# Substitutions in an antibody Fv against a DUF1659 protein

The starting design was a 236-residue antibody Fv modelled against a DUF1659 domain-containing protein from Selenomonas ruminantium. It sat across the target's strands, a helix and the adjoining loops.

Target: MATRMNPVTKLQIKVVIGTDPKGKDQLACRSYTVSSDLADADVLSIGSKLAALQNYPVHAICRQDDATLAE

Starting design: VH: QVQLQQSGPRLVRPSQTLSLTCAISGDSVSNGDVLWSWIRQSPSRGLEWLGRTAVYPGGSNDYAVSVKSRITVNPDTSRNQFTLQLNSVTPEDTALYYCARTLVSFETMRPDFDYWGQGTLVTVSS VL: QSALTQPASVSGSPGQSITISCTGTSSEVVLEELLSWYQQHPDKAPKVLLYEATKRASGVSSRFSGSKSGNTASLTISGLQAEDQADYHCSSLTFDVKTVFGGGTKLTVL

In silico complex, binder last:
Amino acid sequence: MATRMNPVTKLQIKVVIGTDPKGKDQLACRSYTVSSDLADADVLSIGSKLAALQNYPVHAICRQDDATLAE
Amino acid sequence: QVQLQQSGPRLVRPSQTLSLTCAISGDSVSNGDVLWSWIRQSPSRGLEWLGRTAVYPGGSNDYAVSVKSRITVNPDTSRNQFTLQLNSVTPEDTALYYCARTLVSFETMRPDFDYWGQGTLVTVSS
Amino acid sequence: QSALTQPASVSGSPGQSITISCTGTSSEVVLEELLSWYQQHPDKAPKVLLYEATKRASGVSSRFSGSKSGNTASLTISGLQAEDQADYHCSSLTFDVKTVFGGGTKLTVL
């Protein structure tokens, strides 16, 4: 039976920092380590509030989970 | 460079409003790349962040839960300053009060305070 | 009952290394990328030493270093000097993105 070991969760804030000559948005990302036990709604809420501490338009708030699988 | 100069009364009676002013030189209170905060310090509670201005003009300020019912932080663009009003004070509000700045930038996104006022010791006593 | 817990005091002799801990609860704090350490000498405002748990602020000696593991961040001062005698504070953000400070640690250099 496999289990997740040492889970790591990153909250990602992706912002629009400009546009390229073709008119596509140029994105930048910062990641913040949060508890893996947080629900997606809480991660979204935290990310939205953190985004208020910076001045670029928010493109997306993302969750990334990593873990080692073992028996 | 950036300097924060505080002013205000040092003695306030219980149930009155504590009012402090932080005058800014070398920056603007309306600078969209910074936030302005009030922090207090006492032997029993240590450092305690009280609140900060909104990033966007017309946005909501953010306040510590412990004081949110009694606190107002007001920027004043014409005088390049911001104020603290803390209503209904008690002796537990006796503390050394600081104003401080946080740089808000996606590239350097740091919640730390880079410039502080000189501090104002406020005693709440009858 | 701070969301960040520090020892009340630590002490060391000149030349030694000391470590100050800052522990958060996983349910209330903390975005470790937003954890800062401050040094405060008597009658002065705090001054930032480290940000993002491990990065030194401009002009800060390499004798100050930071580390993190789980919910605990640590400030290590190597080659302890008399002028390091001060109060040390950690700070970060709650999940409601409010600033919180640890209770502070008084470092005594014997």

Numbering is sequential along each chain, and binder residues are marked VH or VL. In CDR-H3, VH F106 lay against target V15, A28, C29, R30, Q54 and Y56, while VH V104 and M109 met target L53. VL E33 and L34 rested on target Y32, and VL E52 formed a salt bridge with target R30. CDR-L3 followed the helix, with VL F95 on target I46, VL D96 paired with target K49 and VL V97 against target K49 and L50.

Every binding verdict here was computed from a predicted structure, and nothing was measured.

## Round 1: VL position 95

This round examined F to Y at VL position 95. Predicted binding was greatly enhanced, and the variant became the baseline. Phenylalanine had touched target L38 and I46. Tyrosine kept both, reached target V34 and hydrogen bonded to the backbone of target S35, so its hydroxyl probably anchored the ring in this hydrophobic patch. VH also gained contacts with target I13, L53 and N55.

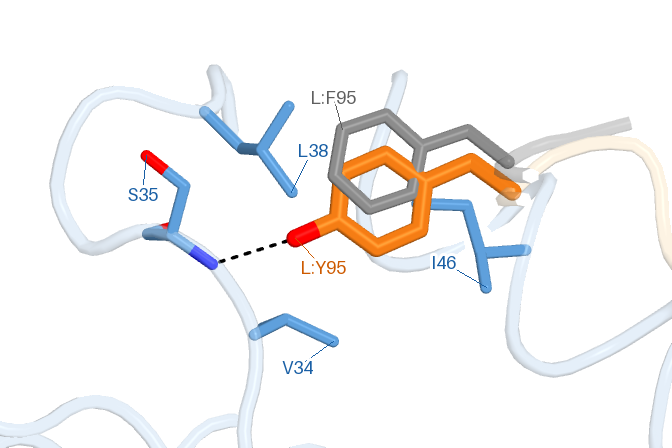
F to Y at VL position 95, with the old side chain gray, the new one orange and target V34, S35, L38 and I46 blue. Each close-up shows one of several predicted models, with close polar atoms joined by dashes; the description keeps to bonds found in a majority of the models.

## Round 2: VH position 106

Changing F to L at VH position 106 kept predicted affinity at baseline, and it was not adopted. Of the ring's broad footprint, leucine retained only the packing against target V15 and Y56. The contacts did not explain why that cost so little.

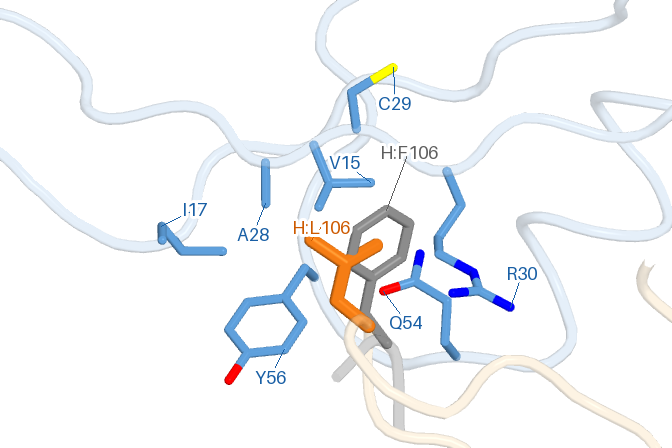
F to L at VH position 106, beside target V15, A28, R30 and Y56.

## Round 3: VH position 35

Introduced into the baseline, L to F at VH position 35 was neutral for predicted binding and was left out. Leucine had grazed target L53, whereas phenylalanine settled against it. Meanwhile VH V55 lost target L53 and VH F106 lost target I13, which may have offset the gain.

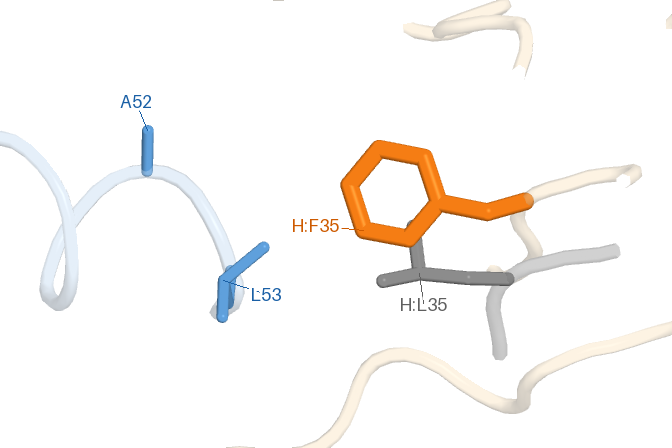
L to F at VH position 35, near target A52 and L53.

## Round 4: VL position 97

With V to Q at VL position 97, modelled binding weakened sharply, so valine stayed. Both side chains met target K49, L50 and L53, so the contacts alone gave no explanation. A plausible cause was the cost of burying a polar amide against leucines without a hydrogen bond partner.

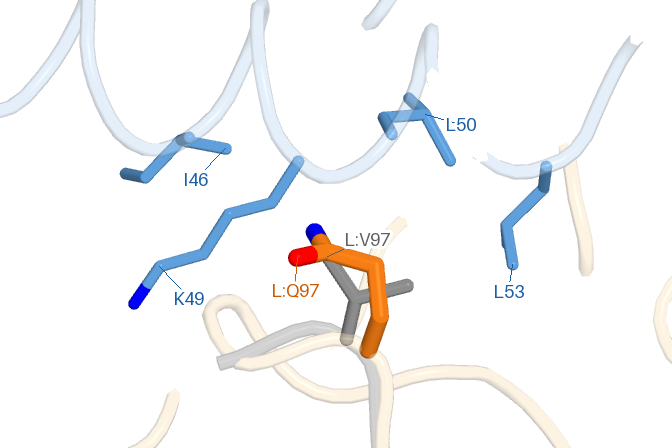
V to Q at VL position 97, with target I46, K49, L50 and L53.

## Round 5: VH positions 33 and 107

The variant with D to S at VH position 33 and E to F at VH position 107 was expected to bind about as strongly as the baseline, which stood. Serine, like aspartate, only brushed target N55. Phenylalanine traded glutamate's hydrogen bond to target Y56 for wider packing across target I17, A28 and Y56, while VH M109 lost target R30. These changes may have cancelled out.

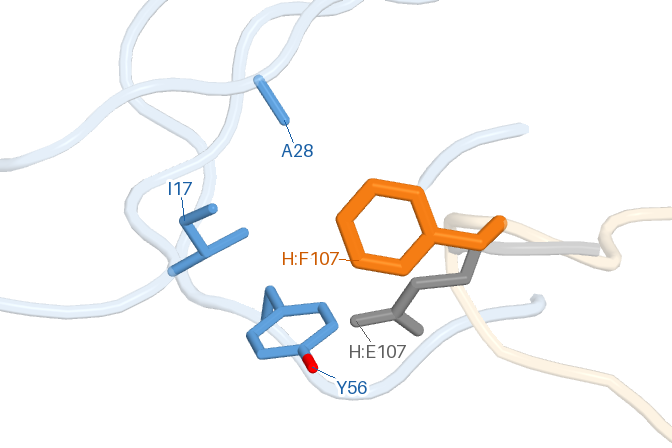
E to F at VH position 107, beside target I17, A28 and Y56.

## Round 6: VL positions 33 and 99

In silico, E to D at VL position 33 plus T to W at VL position 99 improved affinity, and both entered the baseline. Aspartate kept the contact with target Y32 and the hydrogen bond to the target T33 backbone, but shed glutamate's other interactions, including a salt bridge to target K10. Tryptophan just reached target L53, where threonine had made no stable contact. The VL E52 bridge to target R30 also disappeared. These contacts did not account for the gain, and neither substitution could be credited alone.

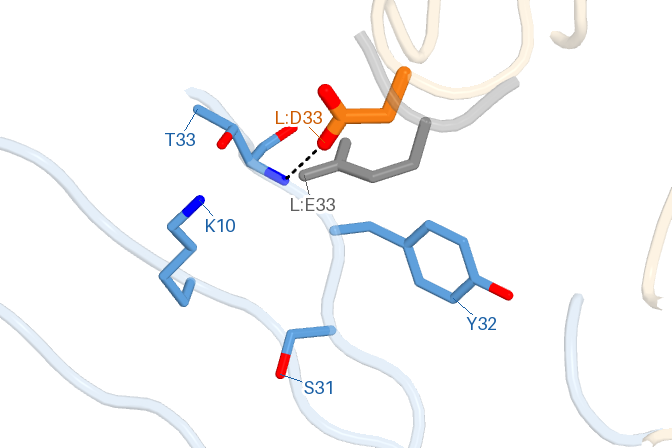
E to D at VL position 33, with target K10, S31, Y32 and T33.

## Round 7: VL position 95

Here the substitution was Y to F at VL position 95. Predicted binding was greatly diminished, and tyrosine was retained. Removing the hydroxyl cost the hydrogen bond to target S35 and the contact with target V34, although VL E52 regained target R30. This mirrored round 1 and supported the hydroxyl's role as an anchor.

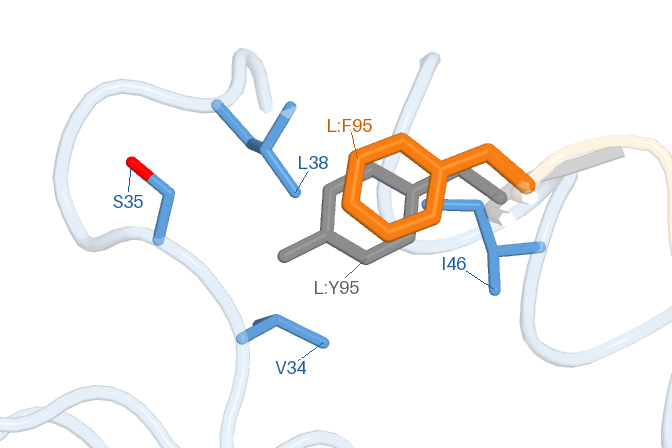
Y to F at VL position 95, among target V34, S35, L38 and I46.

## Round 8: VL positions 34 and 95

Against the baseline, L to V at VL position 34 with Y to V at VL position 95 lowered predicted affinity steeply, and neither was kept. VL V34 still met target Y32, but VL V95 held only target I46, apparently too short to span tyrosine's patch. In addition, VL E28 came near the like-charged target D37, and VH E107 lost its packing against target Y56.

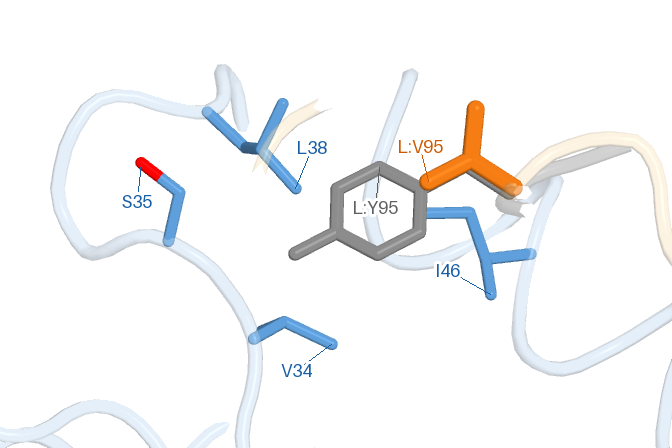
Y to V at VL position 95, with target V34, S35, L38 and I46.

## Round 9: VH position 33 and VL position 34

Introduced together, D to L at VH position 33 and L to V at VL position 34 were neutral for computed binding and were set aside. The former still skimmed target N55, and the latter still rested on target Y32. VL E52 regained target R30, while VH G32 lost its backbone hydrogen bond to target N55. Tolerance of VL V34 here pointed to the missing tyrosine as the main problem in round 8.

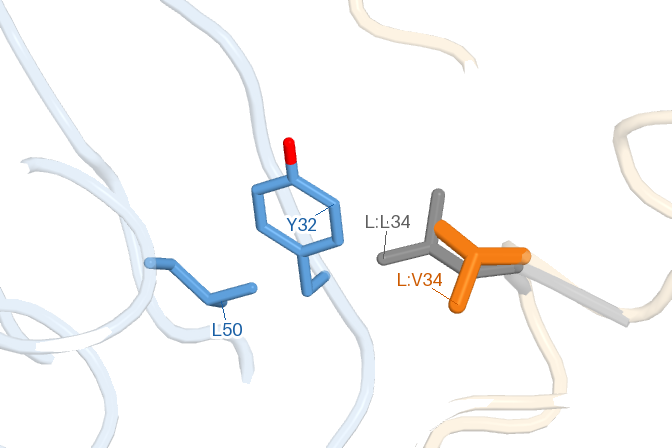
L to V at VL position 34, near target Y32 and L50.

## Round 10: VH position 35

With L to P at VH position 35, predicted binding held steady, and the baseline was unchanged. Proline made no lasting target contact, but leucine had only grazed target L53, so there was probably little to lose.

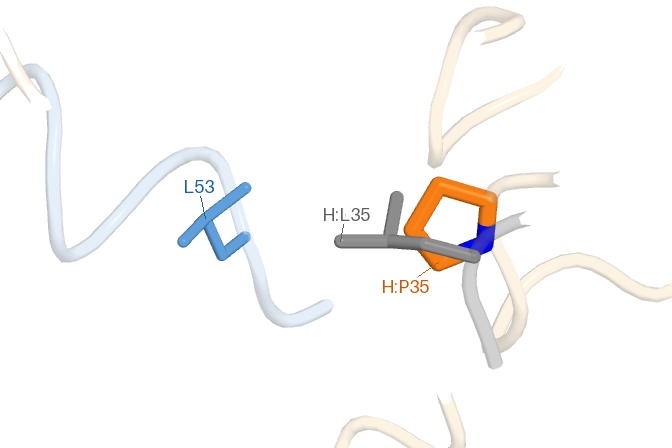
L to P at VH position 35, near target L53.

## Round 11: VH positions 104 and 105

The variant with V to T at VH position 104 and S to P at VH position 105 was expected to bind more strongly and became the baseline. Threonine replaced valine's packing against target L53 with a hydrogen bond to its backbone, while proline gave up serine's faint contact with target Q54.

Target R30 gained a backbone hydrogen bond from VH T108 in place of one from VH F106, and recovered its bridge to VL E52. VH L35 settled onto target L53, and VH M109 left target Y32. The new hydroxyl or a stiffer loop could have helped, but the two were never separated.

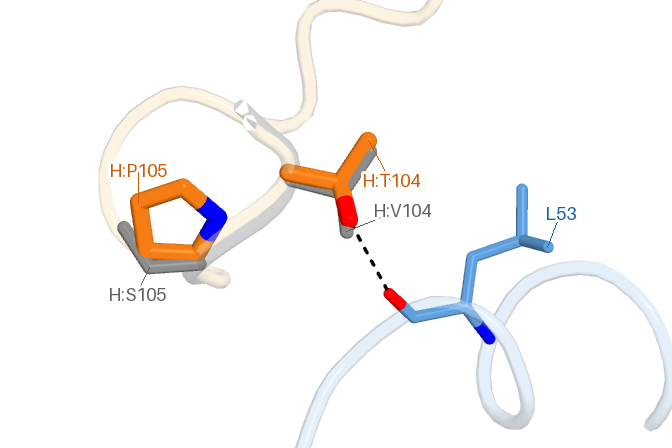
V to T at VH position 104 and S to P at VH position 105, with target L53.

## Round 12: VL positions 33 and 97

In silico, affinity with D to Y at VL position 33 and V to Q at VL position 97 fell far below the baseline, and the pair was dropped. Aspartate had hydrogen bonded to target T33, and valine had lain against the helix. The variant could not be placed reliably on the target, leaving its contacts unknown. Glutamine had been costly alone in round 4, so the tyrosine's share was unclear.

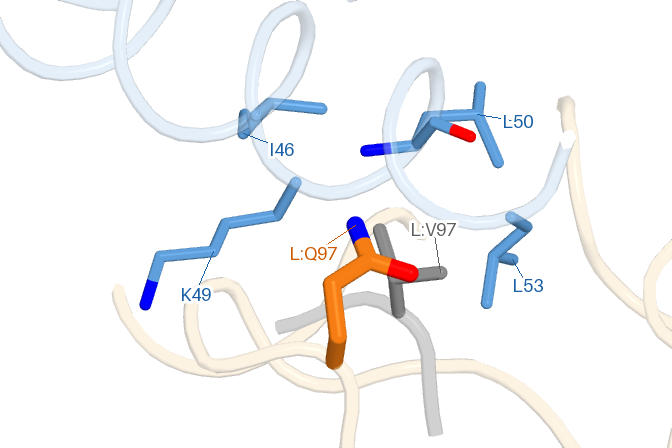
V to Q at VL position 97, alongside target I46, K49, L50 and L53.

## Round 13: VH position 33

This round tested D to N at VH position 33. Predicted binding was essentially unaffected, and aspartate stayed. Asparagine lost a marginal contact with target N55, suggesting that neither this contact nor the negative charge mattered much.

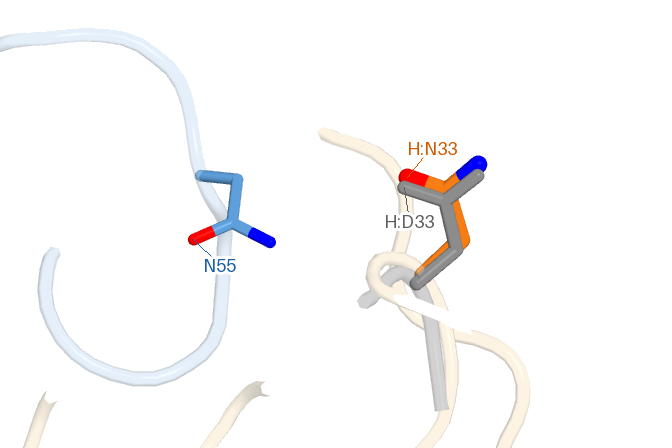
D to N at VH position 33, near target N55.

## Round 14: VH position 55 and VL position 95

Relative to the baseline, V to Y at VH position 55 with Y to W at VL position 95 greatly lowered modelled affinity, and both were discarded. VH Y55 exchanged packing against target L53 and N55 for glancing contacts with target A52 and Q54. VL W95 kept only target I46, suggesting that aromatic bulk could not replace tyrosine's shape and hydroxyl. VH D33 gained a hydrogen bond to target N55, while VL D33 lost one to target T33. Either substitution could have contributed to the drop.

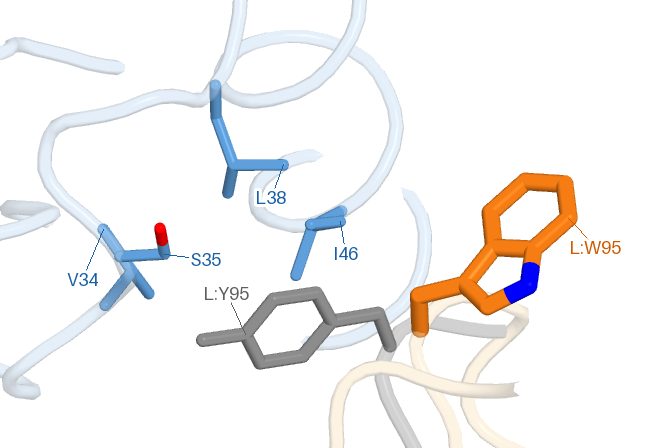
Y to W at VL position 95, among target V34, S35, L38 and I46.

## Round 15: VL position 95

Introduced alone, Y to I at VL position 95 was a major setback for predicted binding and was not kept. Isoleucine touched target I46 but lost target V34, L38 and the bond to S35. A new contact between VL V97 and target I46 did not compensate. Hydrophobicity alone seemed insufficient here.

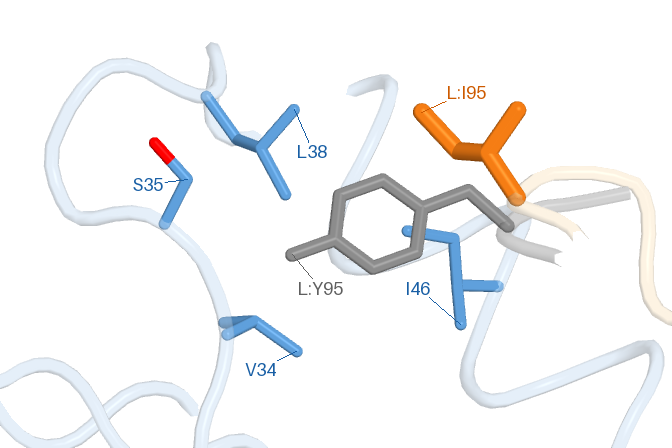
Y to I at VL position 95, with target V34, S35, L38 and I46.

## Round 16: VH position 106 and VL position 97

With F to W at VH position 106 and V to K at VL position 97, computed binding weakened severely, and the baseline stood. Tryptophan preserved phenylalanine's contacts and made a backbone hydrogen bond to target R30, as VH T108 lost its own. Lysine lost target L50 and put a positive charge near target K49, making it the likelier cause, though it was not tested alone. VH L35 and VL L31 also lost packing against the helix.

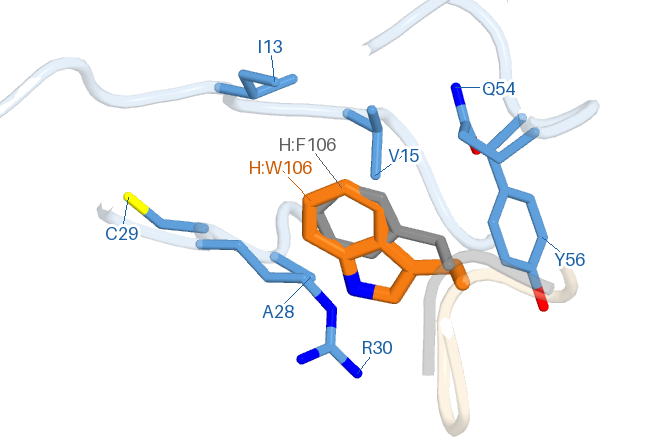
F to W at VH position 106, among target I13, V15, R30 and Y56.

## Round 17: VH position 109 and VL position 95

The variant with M to Y at VH position 109 and Y to V at VL position 95 was expected to bind far less strongly and was not adopted. Methionine had met target R30 and Q54, whereas VH Y109 covered target R30, Y32, L50 and L53. VL V95, however, scarcely reached target I46, and VL L31 and V97 lost some helix contacts. Any benefit from the wider VH packing was probably outweighed by losing the VL tyrosine.

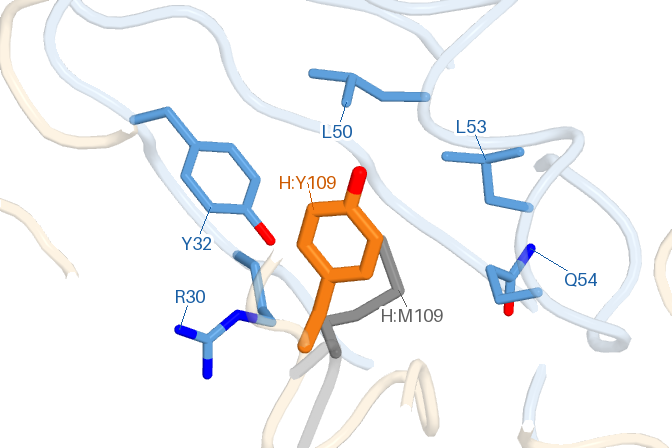
M to Y at VH position 109, with target R30, Y32, L50, L53 and Q54.

## The final design and what the target favored

The best design came from round 11 and was predicted to bind far better than the start. It carried E to D at position 33, F to Y at 95 and T to W at 99 in VL, plus V to T at position 104 and S to P at 105 in VH.

Final design: VH: QVQLQQSGPRLVRPSQTLSLTCAISGDSVSNGDVLWSWIRQSPSRGLEWLGRTAVYPGGSNDYAVSVKSRITVNPDTSRNQFTLQLNSVTPEDTALYYCARTLTPFETMRPDFDYWGQGTLVTVSS VL: QSALTQPASVSGSPGQSITISCTGTSSEVVLEDLLSWYQQHPDKAPKVLLYEATKRASGVSSRFSGSKSGNTASLTISGLQAEDQADYHCSSLTYDVKWVFGGGTKLTVL

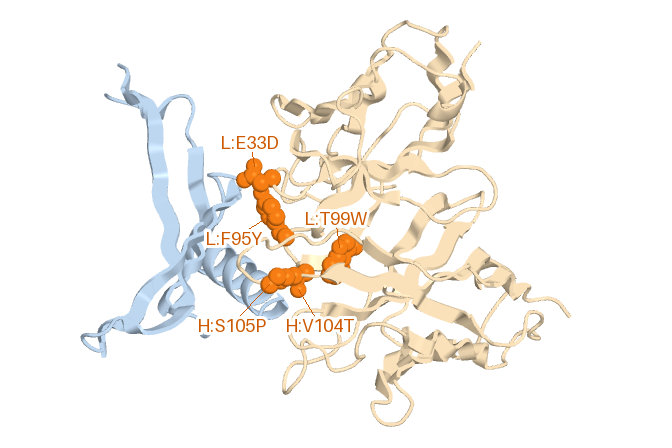
The final complex, with the target pale blue, the binder pale orange and side chains that differ from the start as orange spheres.

Above all, the predictions favored tyrosine at VL 95, covering target V34, L38 and I46 while hydrogen bonding to the S35 backbone, and a compact hydrophobic valine at VL 97 against the helix. They also favored VL D33 with W99 and VH T104 with P105, each supported only as a pair. The final model kept acidic VL E52 and D96 opposite target R30 and K49, though neither was varied.

VH 106 supplied broad hydrophobic contact, yet leucine served about as well as phenylalanine. VH 33 and 35 tolerated every replacement tried. The clearest things to avoid were in CDR-L3: every variant that gave up the tyrosine at VL 95, or put a long polar or positively charged side chain at VL 97, was predicted to bind far more weakly.